Nanobody design against a Psychroflexus cytosolic protein

The target is a cytosolic protein from Psychroflexus, possibly a single domain of it: MGLIDKIFGKKETEESQNPSLWKKLTSTDQINVIKDLSKDKKIIIFKHSTRCGISGMVWRQFQSKVKDREDVLYFYVDILAHRDVSDALMHEFQVIHQSPQLIILDNELVVSHASHSAINAIDF

The starting nanobody, numbered sequentially along the chain, is: EVQLVESGGGLVQTGDSLRLSCAASGSKGKLKMAAWFRQAPGKQRELVARVDSDGEKGYADFAKVRFTISRDTAKQTVYLQMSSLRPEDTAVYYCAVKRKKGQYWGQGTQVTVSS

Predicted structure:
């Protein structure tokens, strides 16, 4: 078990096609760790509501684009369970909250973001 | 509000050098970080170089030898010195800066390197 797994916990297993690639964001303290990781990797953050059908559909469609890449790390936020994390992301990166929402970080900067169906048009 | 203006791009030949500049205007303040990114046609925007508030620098692998990022805090200007340019360096180059809670991007400057 690597350091990233210890910090972010074990991967989500519910509906993901690539469960080993996704890590949960469950605490606001993890945002600074993500910023540090973005200095070496492209960071994909998916904010998602598990009780919303549209959010779930976009999430499932997005999984077909997810690949195991050395240069990319994947994180997701359950915004119903962790509103504090969702709010902290909005304040830190100054992206107005939407659900579902994709945020892409590179070297601590938001290089792209999209919401709703536009998420599945993003190349990274 | 911060506005970023890039300059120094243009058409050059393989082997040439260029110096890109990024002037920040608007409210005064310390830059937490400044960076250059580039985007070639049909490709995603990628980091070229960055410099932190402590002066620590980071480079993409393709830039480590040939490019140097620097900043002049008195002029609120960030530079990218590019040497030994190659056709693969053809792209729009974007300046980015981060202050306390804001990040800002320039409009970009075109660099075209002919063989």
């Amino acid at each position: 078990m690597g350091l990233i797994d210890k910090i972010f916990g074990k991967k989500e297993t519910e509906e993901s096609q690539n469960p080993s690639l996704w890590k949960k964001l469950t605490s606001t303290d993890q945002i600074n760790v993500i910023k540090d990781l973005s200095k070496d990797k492209k960071i994909i953050i998916f904010k998602h509501s598990t009780r919303c059908g549209i959010s779930g559909m976009v999430w499932r469609q997005f999984q077909s684009k997810v690949k195991d890449r050395e240069d990319v790390l994947y994180f997701y936020v359950d915004i119903l369970a962790h509103r504090d994390v969702s709010d902290a992301l909005m304040h830190e990166f100054q992206v107005i909250h939407q659900s579902p929402q994709l945020i892409i970080l590179d070297n601590e900067l938001v290089v792209s973001h999209a919401s709703h169906s536009a998420i599945n048009a993003i190349d990274f | 509000e911060v506005q970023l203006v890039e300059s120094g791009g243009g058409l050059v030949q393989t082997g040439d050098s260029l110096r890109l500049s990024c002037a920040a205007s608007g409210s005064k303040g310390k830059l937490k970080m400044a960076a250059w990114f580039r985007q070639a046609p049909g490709k995603q925007r990628e980091l070229v170089a960055r410099v932190d508030s402590d002066g620590e620098k980071g480079y993409a692998d393709f830039a480590k030898v040939r490019f140097t990022i620097s900043r002049d805090t008195a002029k609120q200007t960030v530079y990218l010195q590019m040497s030994s340019l190659r056709p693969e360096d053809t792209a729009v180059y974007y300046c980015a800066v981060k202050r306390k809670k804001g990040q800002y991007w320039g409009q970009g400057t075109q660099v075209t390197v002919s063989s």

All structures and effects on binding are computed rather than measured, and they may be mistaken.

The mutant K101R + G102D is a better predicted binder than the starting nanobody and becomes the current lead. The start has no reliable pose, but with these two CDR3 mutations the binder settles onto the target. Arg101 lies against target His91 and Glu92, forming a hydrogen bond with the first and a salt bridge with the second, while Asp102 only grazes target Gln94. Arginine's flat, charged end can serve several partners at once and plausibly suits this helix better than lysine, although the mutations are not tested separately.

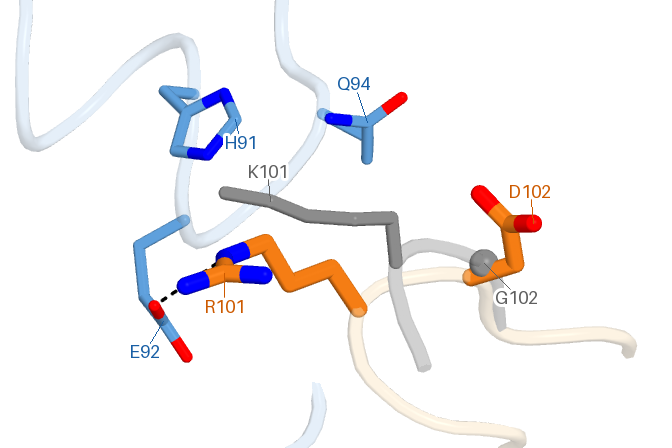
K101R + G102D beside target His91, Glu92 and Gln94, with old side chains in gray, new ones in orange and target residues in blue. In every panel, a dashed line is a polar contact in that particular model; the text goes by what most predictions agree on, which may be fewer bonds.

K28T + K98R is a poorer predicted binder than the current lead, with no dependable pose. In the lead, CDR3 Lys98 hydrogen-bonds to the backbone of target Glu108 and rests on target Leu109, whereas CDR1 Lys28 makes no lasting contact. Arginine could disturb that fit, or threonine could alter CDR1, and this mutant cannot distinguish the two.

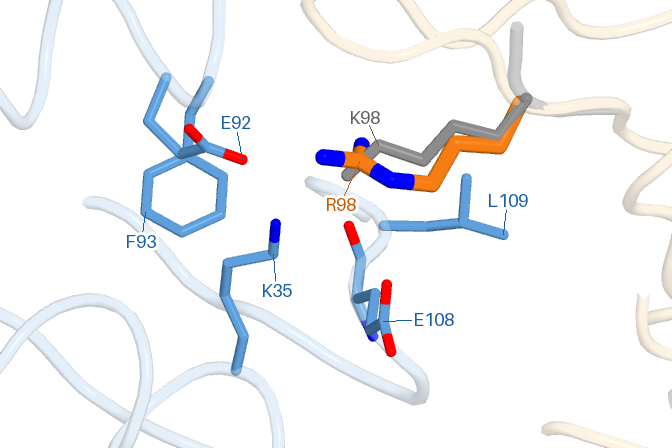
K98R overlaid on the lead's pose, near target Glu92, Glu108 and Leu109.

R50N + R101Y gives a far poorer predicted binder that cannot be placed with confidence. CDR2 Arg50 normally lies along target Asn107 and hydrogen-bonds to it, and asparagine has much less reach. Tyrosine at 101 cannot reproduce the salt bridge to target Glu92. Either loss could matter.

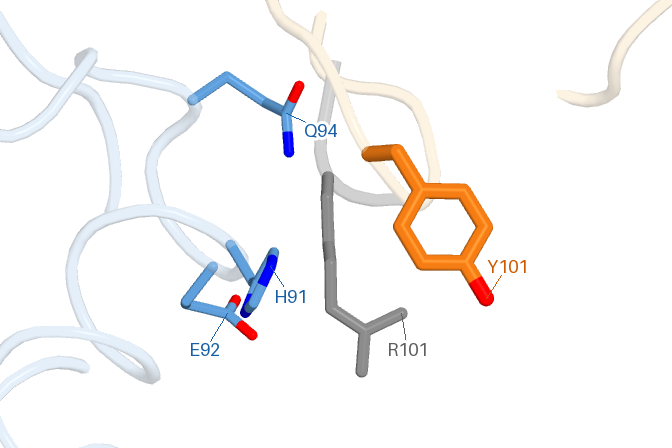
R101Y with target His91, Glu92 and Gln94.

With A96M + D102W, the nanobody is a far poorer predicted binder and its pose is uncertain. Both CDR3 residues have only marginal contacts in the lead, Ala96 with target Leu109 and Asp102 with target Gln94. The much larger replacements may crowd the interface or reshape the loop.

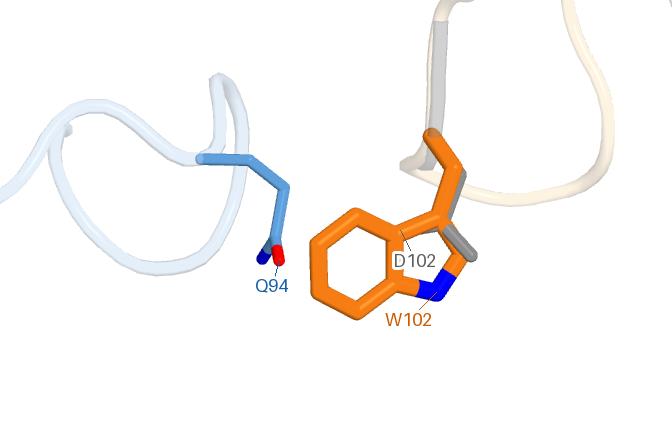
D102W overlaid on the lead's pose, beside target Gln94.

M33I + G58I is a better predicted binder and takes over as the current lead. In CDR1, Met33 rests on target Leu109, while its replacement Ile33 sits against target Glu108. In CDR2, Ile58 just reaches target Asn107, where glycine had no stable contact. The branched side chains may fit more snugly around this target loop, but such modest contact changes do not show which mutation helps.

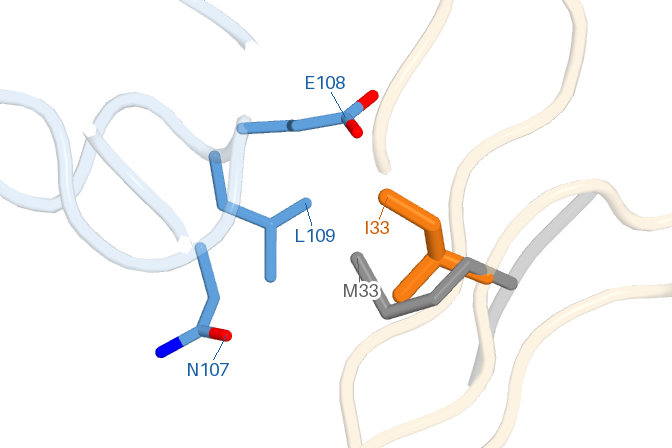
M33I with target Asn107, Glu108 and Leu109.

The mutant A96T + Q103N is a far poorer predicted binder, lacking a reliable pose. CDR3 Gln103 lies across target Leu109 and Val110 and hydrogen-bonds to the Val110 backbone. Asparagine holds its amide closer to the main chain, which may fit that strand badly. Threonine also adds a branch where Ala96 just brushes target Leu109.

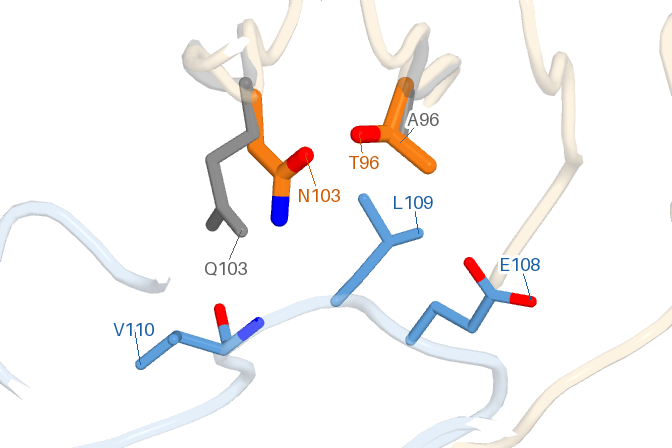
A96T + Q103N overlaid on the lead's pose, near target Glu108, Leu109 and Val110.

I33R + A35G also makes a far poorer predicted binder, with no settled placement. Ile33 packs against target Glu108, and Ala35, also in CDR1, lightly touches target Leu109. Arginine might seem a natural partner for the glutamate, but it may be too long for the space, and glycine may loosen the binder's own fold.

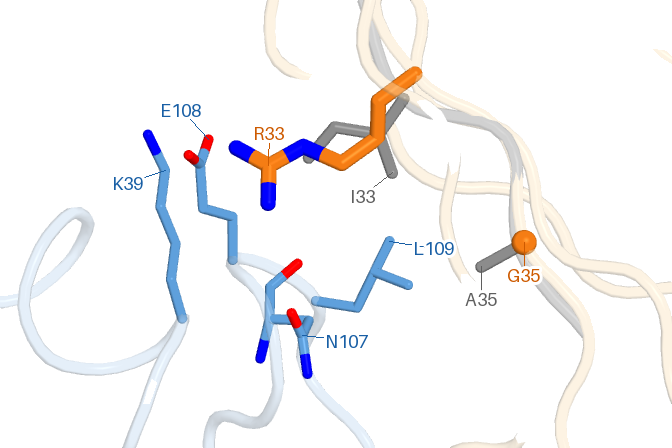
I33R + A35G overlaid on the lead's pose, near target Lys39, Asn107, Glu108 and Leu109.

I33L + Q103S is about as good a predicted binder as the current lead, which stays in place. Leu33 leans on target Leu109 instead of Glu108. Ser103 keeps the contacts with target Leu109 and Val110, including the backbone hydrogen bond, so these do not require glutamine. Elsewhere, binder Asp102 gains packing on target Gln94, while binder Lys32 loses a salt bridge to target Glu108, and binder Phe37 and Lys98 come away from target Val111 and Leu109, respectively. The changes appear to balance out.

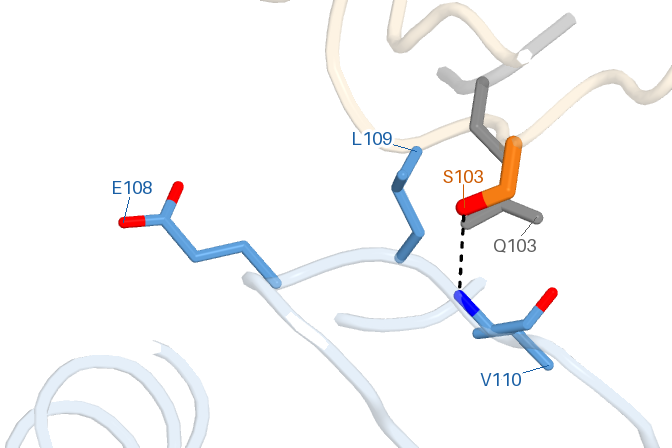
Q103S with target Glu108, Leu109 and Val110.

K98A + Q103D yields a far poorer predicted binder without a trustworthy pose. Alanine lacks the side chain with which Lys98 reaches the backbone of target Glu108 and covers target Leu109. Aspartate at 103 puts a negative charge against the hydrophobic target residues Leu109 and Val110. Both mutations also make CDR3 more negative, which probably suits this acidic region poorly.

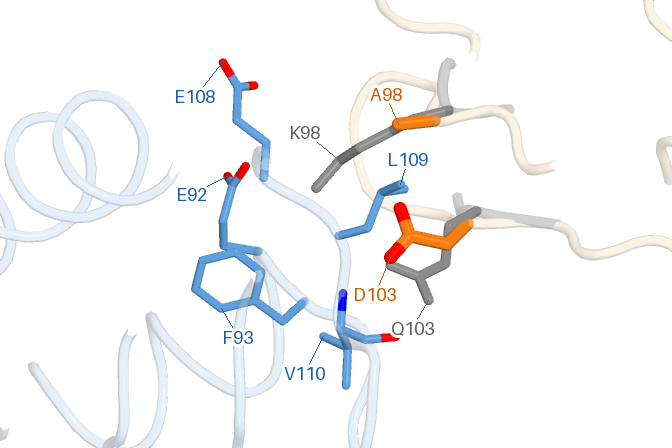
K98A + Q103D overlaid on the lead's pose, near target Glu92, Glu108, Leu109 and Val110.

For K100L + Q103Y, the result is a far poorer predicted binder whose position is unresolved. CDR3 Lys100 makes only glancing contact with target Glu92, though its charge may still help. Tyrosine at 103 may be too bulky to lie against target Leu109 and Val110 as glutamine and serine do.

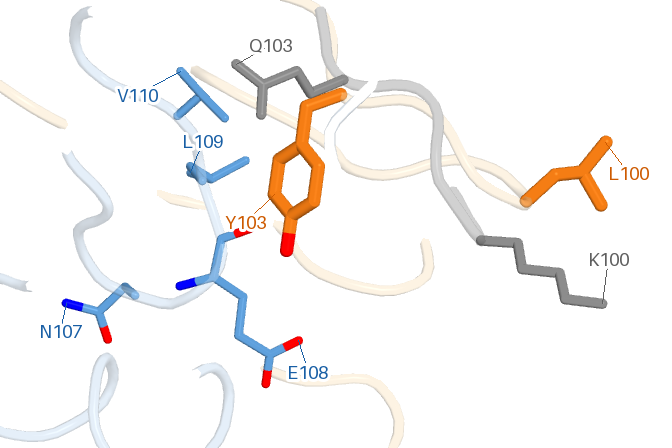
K100L + Q103Y overlaid on the lead's pose, near target Glu108, Leu109 and Val110.

I33A + R50K is a far poorer predicted binder and has no reliable pose. Alanine removes most of the side chain that meets target Glu108. Arg50 packs against target Lys39, despite their like charges, and against target Asn107, to which it hydrogen-bonds. Lysine keeps the charge but lacks arginine's flat surface and offers fewer hydrogen bonds, so both mutations plausibly thin out the same patch.

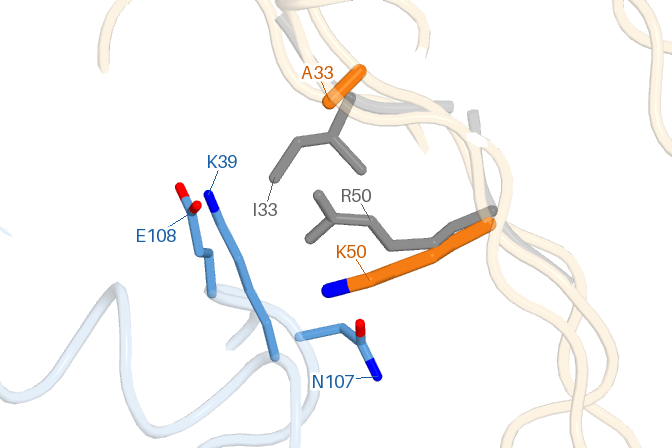
I33A + R50K overlaid on the lead's pose, near target Lys39, Asn107 and Glu108.

The mutant D54A + K98R + Q103S is a better predicted binder and becomes the current lead. Arg98 keeps lysine's hydrogen bond to the backbone of target Glu108 and adds both a backbone hydrogen bond and a salt bridge with target Glu92. It trades packing on target Leu109 for target Phe93 and comes near the like charge of target Lys35. Ser103 preserves glutamine's contacts, and CDR2 position 54 has no stable contact before or after. Binder Asp102 gains packing on target Gln94, while binder Phe37 loses target Val111. Arg98 linking two parts of the target is an appealing explanation, but K98R also appeared in a poorer mutant alongside K28T, so any benefit seems to depend on its surroundings.

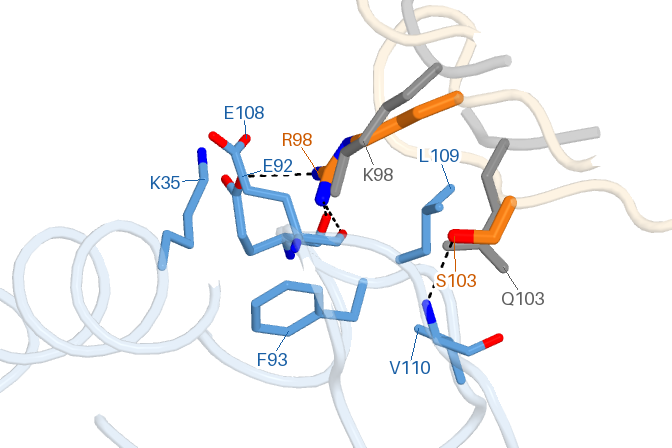
K98R + Q103S with target Lys35, Glu92, Phe93, Glu108, Leu109 and Val110.

R101H + S103I produces a far poorer predicted binder that cannot be placed reliably. Histidine is shorter than arginine and mostly neutral, so it is unlikely to maintain the salt bridge with target Glu92. Isoleucine could suit target Leu109 and Val110 chemically, but its branch may obstruct the close approach needed for the backbone hydrogen bond.

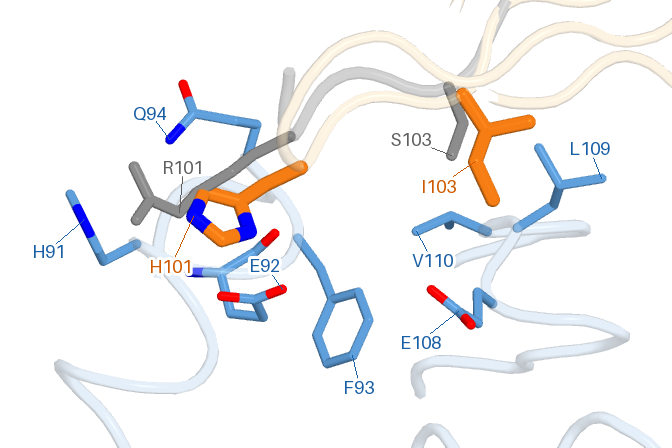
R101H + S103I overlaid on the lead's pose, near target His91, Glu92, Leu109 and Val110.

With V97T + R101G, the pose is again uncertain and the mutant is a far poorer predicted binder. CDR3 Val97 only skims target Leu109, and threonine is similar in shape, though polar. Glycine removes the entire side chain that engages target His91 and Glu92 and makes the loop more flexible, so it is the likelier cause.

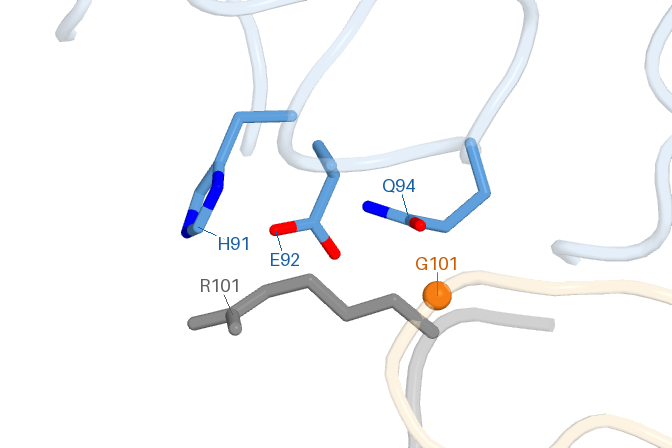
R101G overlaid on the lead's pose, near target His91, Glu92 and Gln94.

K57I + R99Q is a better predicted binder and is carried forward as the current lead. Neither position 57 in CDR2 nor position 99 in CDR3 holds a steady contact with the target, before or after mutation, so the contacts do not explain the gain. Two positive charges are removed, which shows that more positive charge is not favored everywhere.

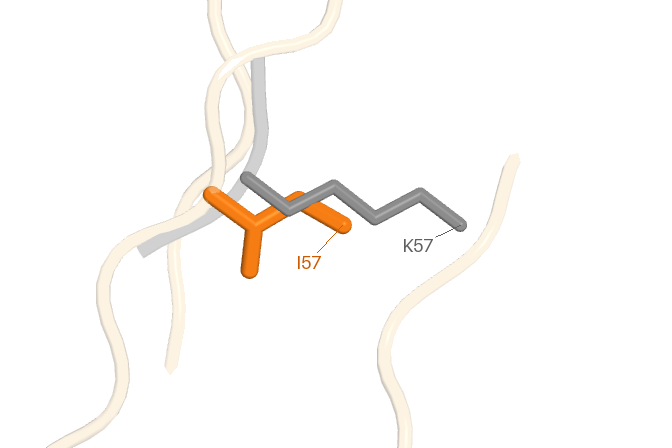
K57I, with no target residue near enough to be drawn.

R98Y + R101L makes a far poorer predicted binder, with no convincing pose. In the lead, both arginines form salt bridges with target Glu92. Arg98 also hydrogen-bonds to the backbone of target Glu92 and Glu108, and Arg101 to target His91. Tyrosine and leucine offer packing surface but no charge, and probably cannot sustain this polar network.

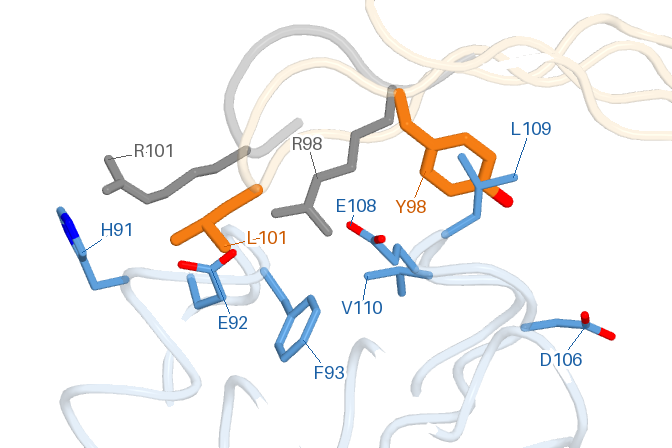
R98Y + R101L overlaid on the lead's pose, near target His91, Glu92, Phe93 and Glu108.

The mutant I33R + I58V is a far poorer predicted binder and loses its defined placement. Ile58 by now rests against target Lys39, and the shorter valine may not reach it. Arginine again replaces the isoleucine that packs on target Glu108. Two poor results with different partners suggest that position 33 dislikes arginine, although neither isolates it.

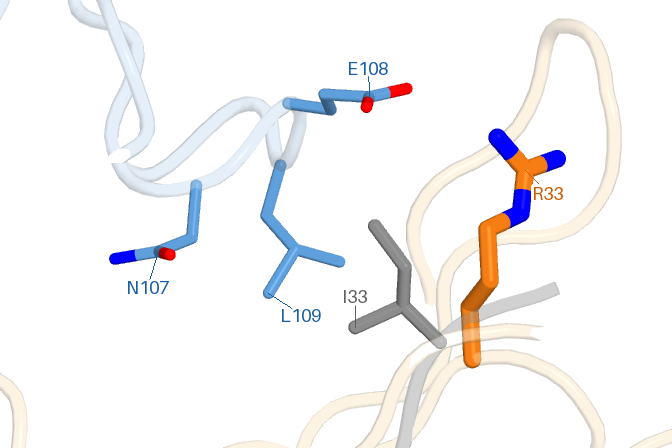
I33R overlaid on the lead's pose, near target Asn107, Glu108 and Leu109.

K32D + D102F is a better predicted binder and replaces the current lead. CDR1 Lys32 sits near target Lys35, and Asp32 removes that likely repulsion without making a lasting contact of its own. Phe102 packs on target Gln94 as aspartate did, but with a broad nonpolar ring. Binder Arg50 gains a salt bridge to target Glu108, while binder Ala96 and Arg98 lose packing on target Leu109 and Phe93, respectively. Better charge matching, the ring or both may account for the gain.

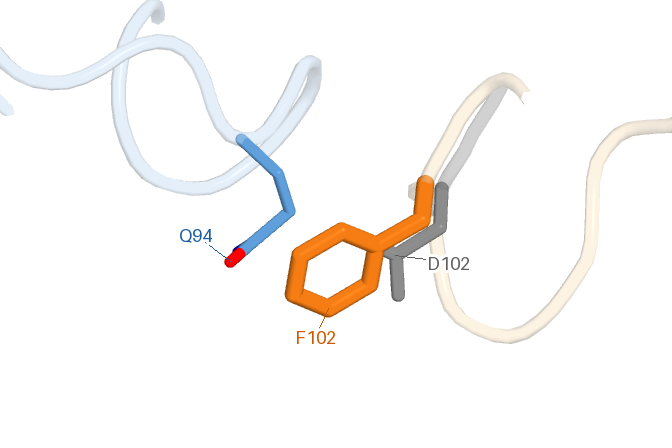
D102F beside target Gln94.

V97N + F102Y gives a far poorer predicted binder with no reliable pose. Tyrosine adds only a hydroxyl to the ring that lies on target Gln94, though there may be no room for it. Val97 has little contact with target Leu109, but a polar asparagine there could unsettle the base of CDR3.

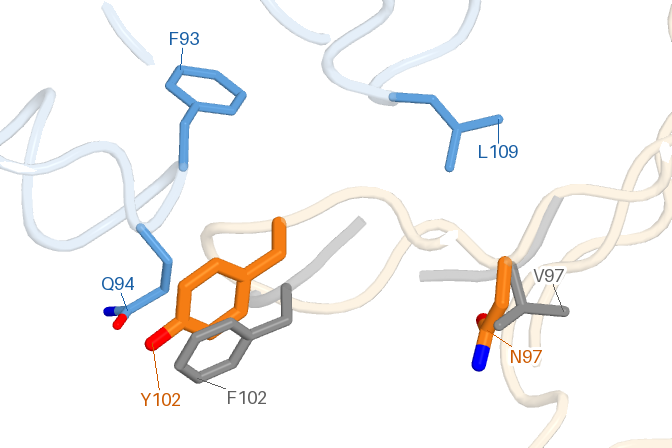
V97N + F102Y overlaid on the lead's pose, near target Phe93, Gln94 and Leu109.

The best design overall is the lead obtained with K32D + D102F. Relative to the start, it carries K32D + M33I + D54A + K57I + G58I + K98R + R99Q + K101R + G102F + Q103S. It is a far better predicted binder, and its interface is modelled with confidence.

Its sequence is: EVQLVESGGGLVQTGDSLRLSCAASGSKGKLDIAAWFRQAPGKQRELVARVDSAGEIIYADFAKVRFTISRDTAKQTVYLQMSSLRPEDTAVYYCAVRQKRFSYWGQGTQVTVSS

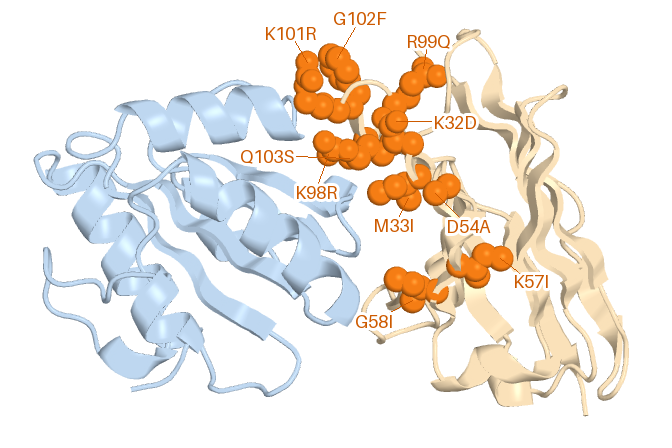
The final complex, with the target in pale blue, the binder in pale orange and the side chains that differ from the start as orange spheres.

For this target, the predictions favor arginines at binder positions 98, 101 and 50. In the final model, Arg98 forms a salt bridge with target Glu92 and hydrogen-bonds to the backbone of both Glu92 and Glu108. Arg101 lies on target His91 and Glu92 and hydrogen-bonds to the histidine, while Arg50 rests on target Asn107 and pairs with target Glu108.

Around these, the favored binder residues are a medium-sized hydrophobic side chain at 33, isoleucine at 58 against target Lys39, and phenylalanine at 102 against target Gln94. Serine or glutamine at 103 fits along target Leu109 and Val110. The binder's framework completes the interface, with Phe37 on target Asp106 and Leu109, Leu47 on target Asn107, Gln44 hydrogen-bonded to the backbone of target Phe124, and Trp105 on target Val111 with a hydrogen bond to the Val110 backbone.

The predictions argue against replacing the three arginines, enlarging Ala96, making Val97 polar, putting arginine or alanine at 33, or using tryptophan or tyrosine at 102. At 103, asparagine, aspartate, tyrosine and isoleucine all appear in poorer predicted binders. Because every mutant combines mutations, these preferences are inferences, best supported where a pattern recurs, as it does for Arg101.